Student: Which surface of the target, a phosphoenolpyruvate--glycerone phosphotransferase from Bacillota, does this antibody Fv cover?

Target: MSTGILIVSHSEKLAQGLVELVSEMGNENVIIREAGGTSDGRLGTDAVRIQEALESSDFENCKSILIYCDLGSSIISSEMAIEMIDDDDLTEKIHLVDCPLVEGAFTGVVQASVTDDVDEIINVSKQARDMHKGDDA

Starting design: VH: EVQLVESGGGLVQPGGSLRLSCAASGFTFSLYAMHWVRQAPGKGLEWVAAIDPSDGDTYYADSVKGRFTISADTSKNTAYLQMNSLRAEDTAVYYCSRDEAKIALDVWGQGTLVTVSS VL: DIQMTQSPSSLSASVGDRVTITCRASQDSVKVVAWYQQKPGKAPKLLIYSNRRLHSGVPSRFSGSRSGTDFTLTISSLQPEDFATYYCQQQWDYPVTFGQGTKVEIK

Predicted structure:
């Protein structure tokens, strides 16, 4: 079963760049899409754009769909988008992952390439919070 | 800390004008929509107006449309409500509030009282 | 315009009681609501956004749900600090509208 990955950010360009980055680590088992920025290309978030991405046929056969967010409004808009979905079977598949965007999405895609166990994927993404970026002098 | 502080309320005669200010601090002002909500004495909450800082679009309740103007100055982190042609039924405590992603009003000021009376 | 109709308009309850407040949207286009608590002389305070998401610092005894156009706020075990007026609010369509409020009083 495939795992869906949705990148949500205030910046469409940031979301697109992260999709490019993590797609190098993915395979046919991982479907990666973005819903960054507003529908008119501005900075911000758009719950309808996120809802449409979650409901797209691209994720139709996914066992799970994982949402990765950067800032407060991307989290809030993602939560609203989930509530706007009337299909209970779809909403049960959706998980908003509490992790840093770049590191969590990267490690999540790597793990999703080798397993469809959503708890394992989420746990790996959450561990990214503990990654050190240099010497803690 | 995140704060909203209203000012500019007071006593005004019917047909008069008043300008309310909402000074914001502790957050990135341009990322939030700003709202005015009023509450007449002993009554419930009534939404008045909103401004979306991303495009500058404004929205008004029918009861105030044409008389009130919401605006924002991002350089001063301040939202305003210009109230013209005031009527007795505009008497209320006026709250400003912020709204991330147009979902909920998560921070409110303490309110400023506007009394419209002869 | 979208009307939000709360019921009951008031209720009396004891500490420890389960309290349920319902808000009905006049249109099925409304998918999400927020819930606010207001105590006398104070500004409203956000409790729940997007139907069931607790705002930061809100106790877990508060919960929310949606069934069609009916939105529900539940307090599982009422505490002394929960005696207040509660409002639901939709923001799907302008103008933004609030329910008329539900006053929860000590019995």
């Amino acid at each position: 079963m495939s795992t869906g990955i949705l990148i949500v950010s205030h910046s469409e360009k940031l979301a697109q760049g992260l999709v490019e980055l993590v797609s190098e680590m993915g395979n046919e088992n991982v479907i990666i899409r973005e819903a960054g920025g507003t529908s008119d290309g501005r900075l911000g978030t758009d719950a309808v754009r996120i809802q449409e991405a979650l409901e797209s046929s691209d994720f139709e056969n996914c066992k799970s769909i994982l949402i990765y967010c950067d800032l407060g409004s991307s989290i809030i808009s993602s939560e609203m988008a989930i509530e706007m979905i009337d299909d209970d079977d779809l909403t049960e598949k959706i998980h908003l992952v509490d992790c840093p965007l770049v590191e969590g999405a990267f490690t999540g895609v790597v793990q999703a390439s080798v397993t469809d166990d959503v708890d394992e994927i989420i746990n790996v993404s959450k561990q990214a919070r503990d990654m050190h970026k240099g010497d803690d002098a | 800390e995140v704060q909203l502080v209203e000012s500019g309320g007071g006593l005004v005669q019917p047909g008069g004008s008043l300008r309310l200010s909402c000074a914001a601090s502790g957050f990135t002002f341009s990322l939030y929509a700003m709202h005015w909500v009023r509450q007449a004495p002993g009554k419930g909450l009534e939404w008045v107006a909103a401004i979306d800082p991303s495009d500058g679009d404004t929205y008004y309740a029918d009861s105030v449309k044409g008389r009130f103007t919401i605006s924002a100055d991002t350089s001063k982190n301040t939202a305003y409500l210009q109230m013209n042609s005031l009527r007795a039924e505009d008497t209320a405590v006026y709250y400003c509030s912020r709204d991330e992603a147009k979902i909920a009003l998560d921070v409110w000021g303490q309110g400023t009282l506007v009394t419209v009376s002869s | 315009d979208i009307q939000m109709t709360q019921s009951p308009s008031s209720l009396s309850a004891s500490v420890g009681d389960r309290v349920t407040i319902t808000c009905r949207a006049s249109q099925d286009s409304v998918k999400v609501v927020a819930w606010y608590q207001q105590k006398p002389g104070k500004a409203p305070k956000l409790l729940i956004y997007s139907n069931r998401r607790l705002h930061s610092g809100v106790p877990s005894r508060f919960s929310g749900s949606r069934s069609g156009t009916d939105f529900t706020l539940t307090i599982s075990s009422l505490q002394p600090e929960d005696f207040a007026t509660y409002y639901c609010q939709q923001q799907w369509d302008y103008p933004v509208t609030f329910g008329q409020g539900t006053k929860v009083e000590i019995k």

Tutor: Mainly a helix bearing the target's Ser73, Ile76, Glu79, Met80, Glu83 and Met84, plus loop residues Arg42 and Asp86. Numbering is sequential along each chain. Every structure and binding outcome here is computed, not measured.

Student: The starting design is our reference. In round one, how do heavy-chain aspartate 55 to glutamate and light-chain valine 32 to arginine affect the bound state?

Tutor: They are predicted to destabilise it. Asp55 grazes the target's Arg42 and Val32 rests against its Met80 and Glu83, but the variant has no reliable placement. Arginine may be too bulky, though either edit could be responsible.

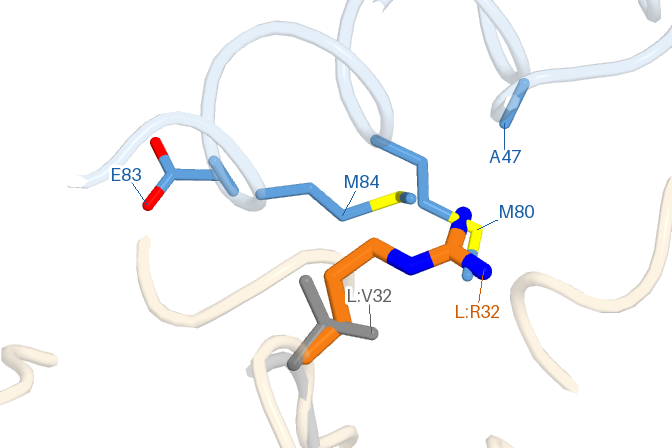
Light-chain valine 32 to arginine, overlaid on the earlier pose near target Met80 and Glu83, with the old side chain gray, the new orange and the target blue. Each close-up shows one of several predicted models, with close polar atoms joined by dashes; the text goes by what most predictions agree on, which may be fewer bonds.

Student: Verdict on light-chain lysine 31 to leucine?

Tutor: Detrimental, by prediction. Lysine touches the target's Met84 and forms a salt bridge with Asp86. Leucine cannot pair charges, which may explain why its pose is uncertain.

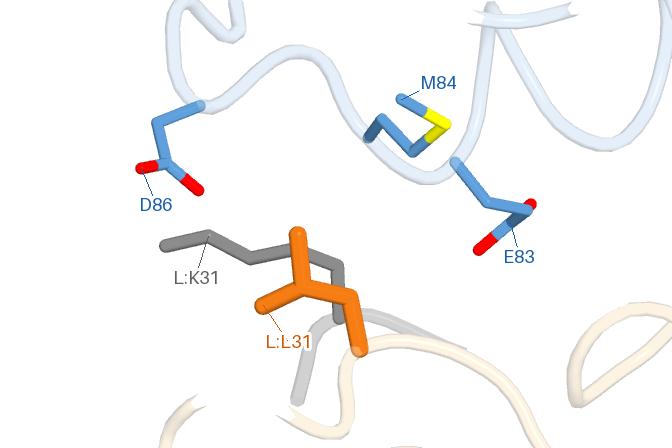
Light-chain lysine 31 to leucine, near target Met84 and Asp86.

Student: Your best estimate for light-chain serine 50 to glutamine?

Tutor: It weakens binding, by this estimate. Serine only brushes the target's Met80 and Glu83. Glutamine yields no dependable pose, perhaps for lack of room.

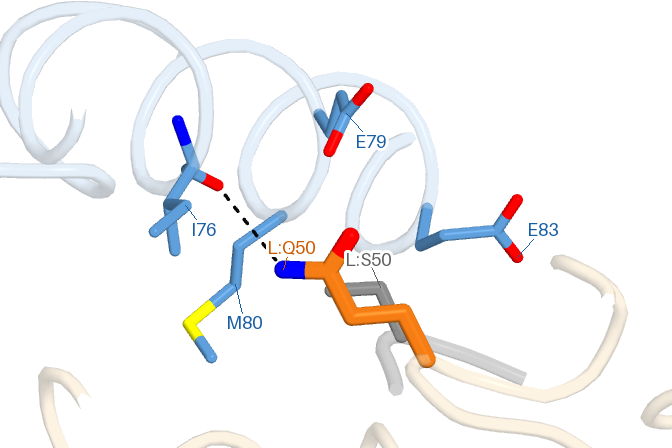
Light-chain serine 50 to glutamine, near target Met80 and Glu83.

Student: Do heavy-chain aspartate 55 to tryptophan and light-chain arginine 53 to methionine make a stronger binder?

Tutor: Yes, stronger as modelled, and this becomes the reference. Tryptophan lays its broad ring against the target's Arg42 and Leu43, where aspartate hardly reaches. Methionine keeps arginine's packing on the target's Glu79 but loses the salt bridge to Glu83. Neither edit can take sole credit.

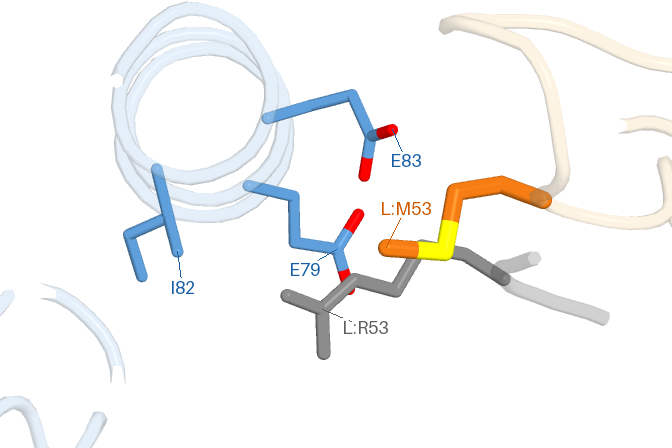
Light-chain arginine 53 to methionine, near target Glu79 and Glu83.

Student: Does light-chain tyrosine 49 to arginine, with serine 50 to valine, outperform the reference?

Tutor: No, it is predicted to underperform. Arginine turns a hydrogen bond with the target's Glu79 into a salt bridge, and valine presses against Glu79 and Glu83. However, light-chain Lys31 and Arg66 lose their bridges to the target's Asp86, possibly outweighing those gains.

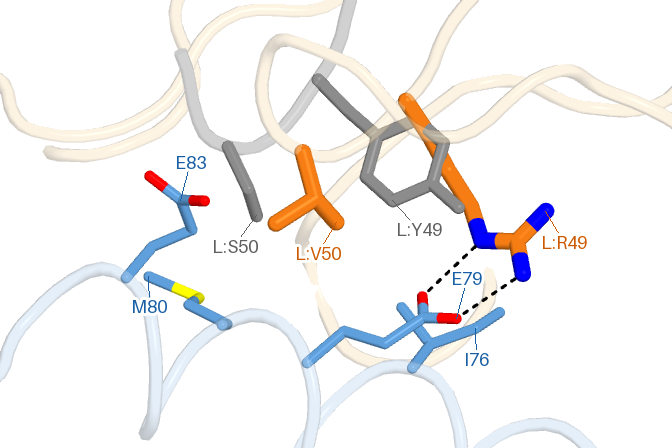
Light-chain tyrosine 49 to arginine and serine 50 to valine, near target Glu79 and Glu83.

Student: Would you expect heavy-chain lysine 102 to glutamate to destabilise the complex?

Tutor: No, predicted stability stays about the same, so the reference stands. Lysine skims the target's Met80 and glutamate touches nothing consistently, so little seems at stake in this pose.

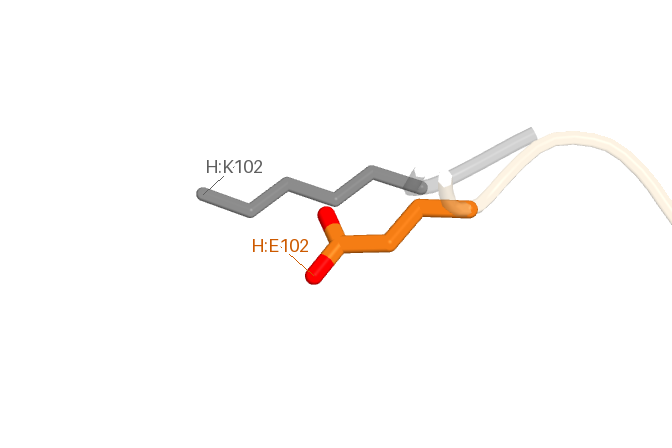
Heavy-chain lysine 102 to glutamate, with no target residue close enough to draw.

Student: How does heavy-chain aspartate 57 to proline affect the bound state?

Tutor: It destabilises the modelled complex. Aspartate pairs with the target's Arg42 in the reference, whereas proline makes no lasting contact. The lost salt bridge is the likely cost.

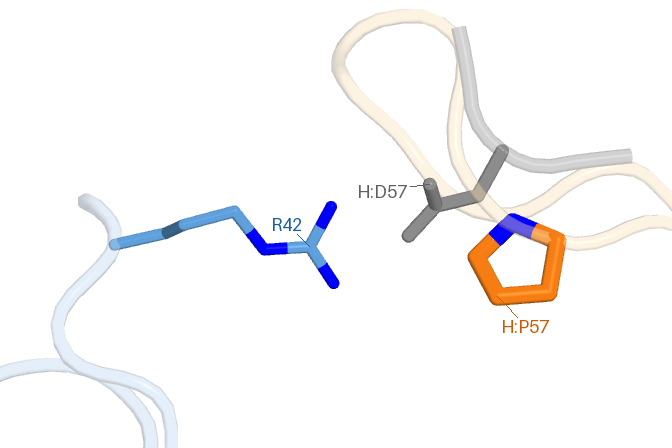
Heavy-chain aspartate 57 to proline, near target Arg42.

Student: Verdict on light-chain valine 32 to isoleucine with methionine 53 to arginine?

Tutor: Predicted to be detrimental. Their predecessors lie against the target's Met80, Glu83 and Glu79, but the variant's placement is unclear. The starting design accommodates Arg53, so I suspect the larger isoleucine.

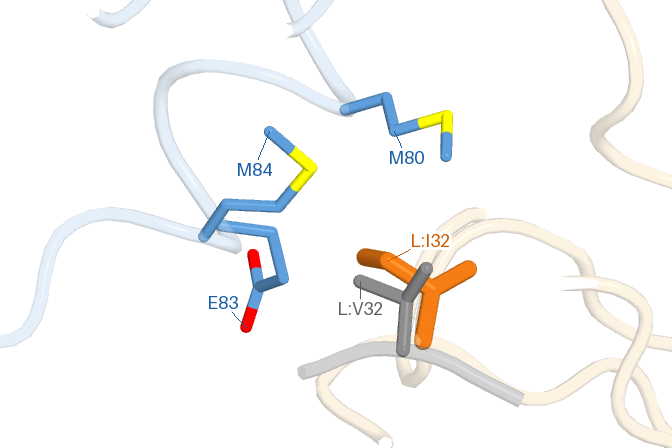
Light-chain valine 32 to isoleucine, near target Met80 and Glu83.

Student: Your estimate for heavy-chain alanine 104 to valine with light-chain tryptophan 92 to glutamate?

Tutor: Binding is roughly preserved, by this estimate, and neither is kept. Valine just reaches the target's Ile76, while glutamate gives up tryptophan's contacts with Val48 and Met84. Small gains and losses may cancel.

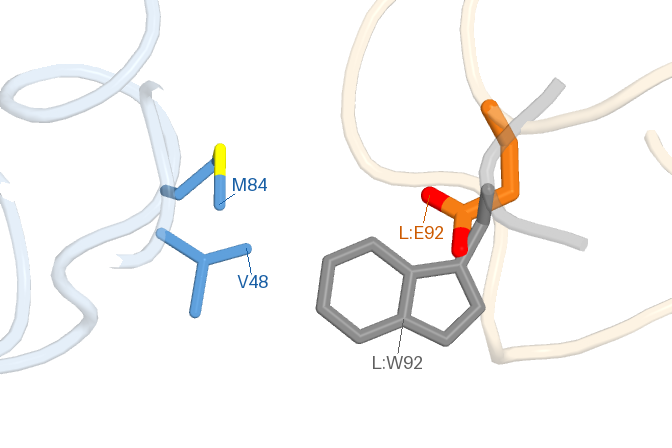
Light-chain tryptophan 92 to glutamate, near target Val48 and Met84.

Student: Do heavy-chain tryptophan 55 to aspartate and light-chain tryptophan 92 to phenylalanine make a stronger binder?

Tutor: No, about equivalent as computed, so the reference stays. Both positions lose their packing, but heavy-chain Ser54 regains a backbone hydrogen bond with the target's Arg42, perhaps compensating. Neither tryptophan looks indispensable.

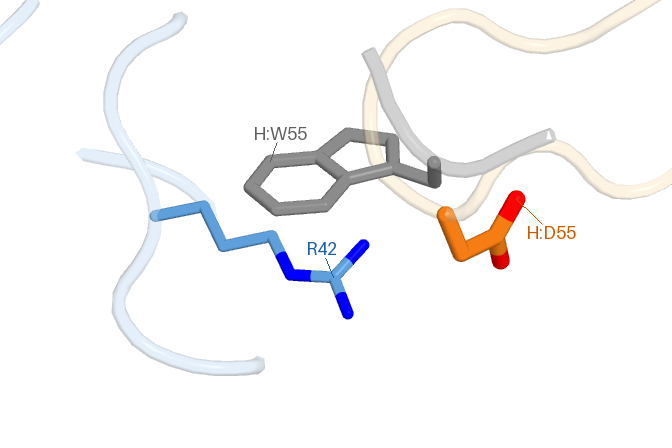
Heavy-chain tryptophan 55 to aspartate near target Arg42, with the old binder overlaid on the new pose.

Student: Does light-chain asparagine 51 to serine, with arginine 52 to glycine, outperform the reference?

Tutor: No, it is predicted to underperform badly. Asparagine hydrogen-bonds to the target's Glu83 and arginine forms a salt bridge with it. The short replacements probably leave that carboxylate without partners, and no convincing pose emerges.

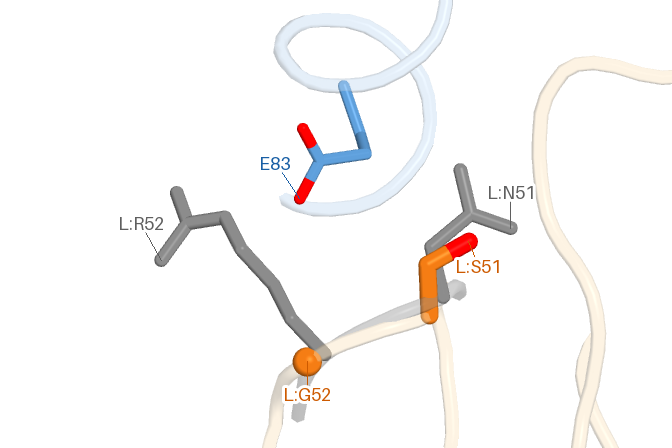
Light-chain asparagine 51 to serine and arginine 52 to glycine, near target Glu83.

Student: Would heavy-chain tryptophan 55 to proline with light-chain tyrosine 49 to asparagine destabilise the complex?

Tutor: Yes, severely, in the prediction. Tryptophan covers the target's Arg42 and Leu43, and tyrosine contacts Ile76 and Glu79. Shrinking both may loosen two patches at once, though the variant's pose is too uncertain to tell.

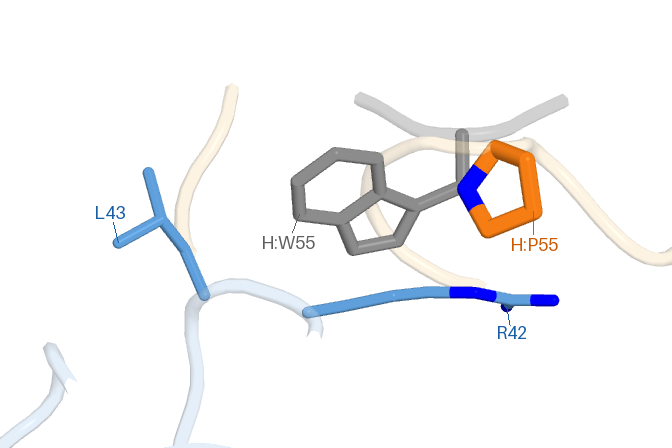
Heavy-chain tryptophan 55 to proline, near target Arg42 and Leu43.

Student: How do heavy-chain alanine 104 to valine and light-chain tyrosine 49 to arginine affect the bound state?

Tutor: They are predicted to stabilise it, giving a new reference. Valine packs against the target's Ile76, which alanine misses, and arginine replaces the hydrogen bond to Glu79 with a salt bridge. Heavy-chain Lys102 also reaches the target's Thr45 backbone. Neither edit brings a gain in its earlier pairing, so context seems to matter.

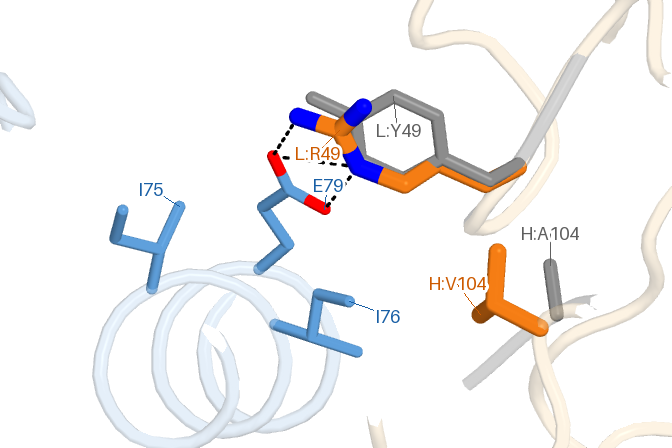
Heavy-chain alanine 104 to valine and light-chain tyrosine 49 to arginine near target Ile76 and Glu79, with the old binder overlaid on the new pose.

Student: Verdict on light-chain arginine 49 to proline with serine 50 to threonine?

Tutor: Detrimental, as modelled. The target's Glu79 loses both arginine's salt bridge and serine's hydrogen bond, although threonine still touches it. The pose shifts, plausibly because that anchor is gone.

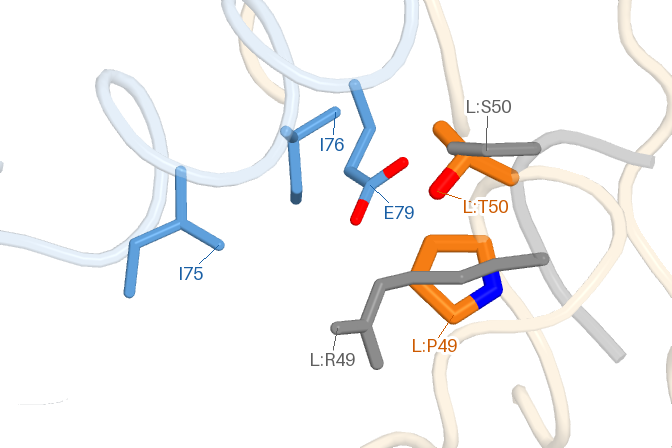
Light-chain arginine 49 to proline and serine 50 to threonine, near target Ile76 and Glu79.

Student: Your estimate for heavy-chain lysine 102 to glutamate on the current reference?

Tutor: It strengthens binding, by this estimate, and is carried forward. Glutamate trades lysine's hydrogen bond to the target's Thr45 backbone for bonds to the Ala47 backbone and Ser77, still packing against Ile76 and Met80. Unlike in round six, this position now sits against the target, probably letting the carboxylate find hydrogen-bond donors.

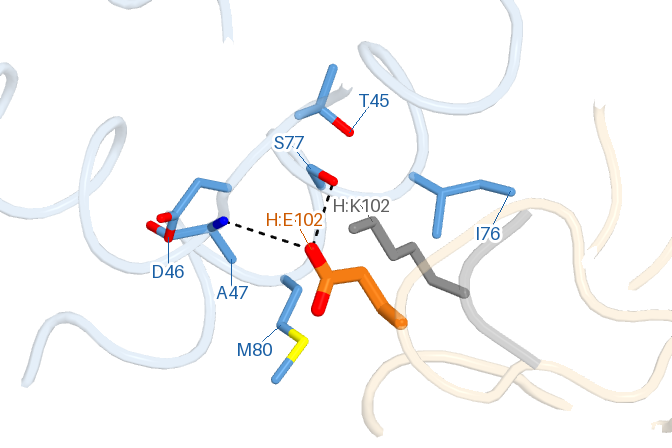
Heavy-chain lysine 102 to glutamate, near target Thr45, Ala47 and Ser77.

Student: Does light-chain valine 32 to phenylalanine make a stronger binder?

Tutor: No, it is predicted to be far weaker. The ring adds the target's Met84 to valine's contacts, but neighbouring light-chain Lys31 loses both Met84 and Asp86. The extra bulk apparently displaces a useful neighbour.

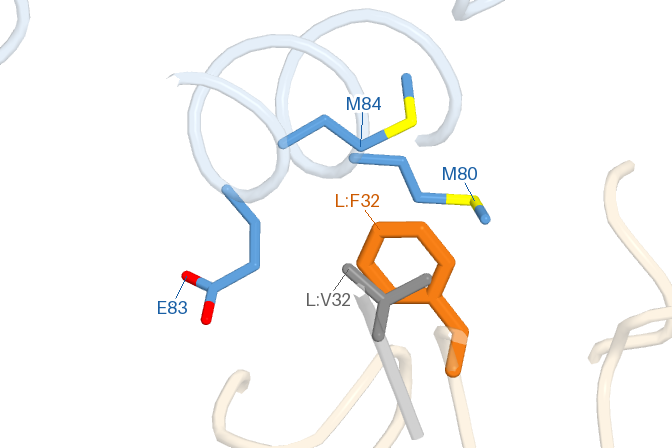
Light-chain valine 32 to phenylalanine, near target Met80, Glu83 and Met84.

Student: Does light-chain lysine 31 to valine, with tryptophan 92 to valine, outperform the reference?

Tutor: No, it underperforms in the prediction. Val31 still touches the target's Met84, but both salt bridges to Asp86 vanish, and Val92 loses hold of Met80 and Met84. Round two suggests the missing lysine contributes.

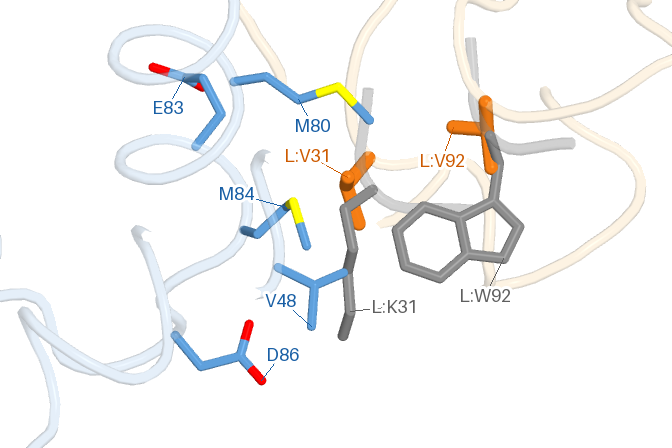
Light-chain lysine 31 to valine and tryptophan 92 to valine, near target Met80, Met84 and Asp86.

Student: Which design is best overall?

Tutor: The one from round fifteen, with heavy-chain Trp55, Glu102 and Val104 and light-chain Arg49 and Met53. It is predicted to bind far better than the start, with moderate confidence in the interface.

Final design: VH: EVQLVESGGGLVQPGGSLRLSCAASGFTFSLYAMHWVRQAPGKGLEWVAAIDPSWGDTYYADSVKGRFTISADTSKNTAYLQMNSLRAEDTAVYYCSRDEAEIVLDVWGQGTLVTVSS VL: DIQMTQSPSSLSASVGDRVTITCRASQDSVKVVAWYQQKPGKAPKLLIRSNRMLHSGVPSRFSGSRSGTDFTLTISSLQPEDFATYYCQQQWDYPVTFGQGTKVEIK

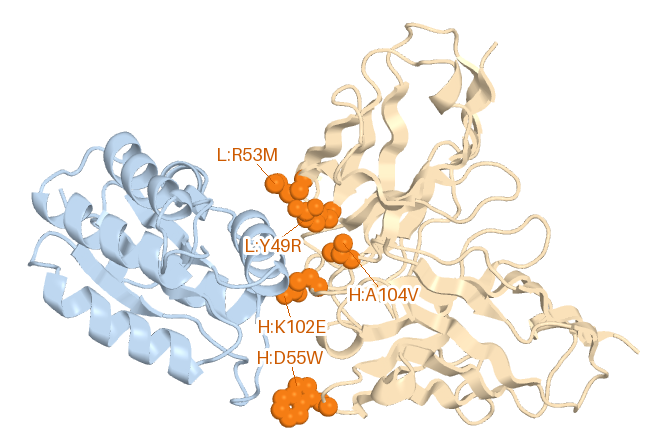
The final complex, with the target pale blue, the binder pale orange and the changed side chains as orange spheres.

Student: What does this target want from a binder?

Tutor: The predictions favor partners for its acidic residues: light-chain Arg49 for Glu79, Asn51 and Arg52 for Glu83, and Lys31 and Arg66 for Asp86. They also favor heavy-chain Asp57 opposite the target's Arg42 and, once the loop sits close, Glu102 accepting hydrogen bonds from its Ala47 and Ser77. Heavy-chain Trp55 and light-chain Trp92 add packing but appear more replaceable. The predictions argue against enlarging light-chain Val32 or Ser50, and against gaining contacts at the expense of the salt bridges to the target's Asp86.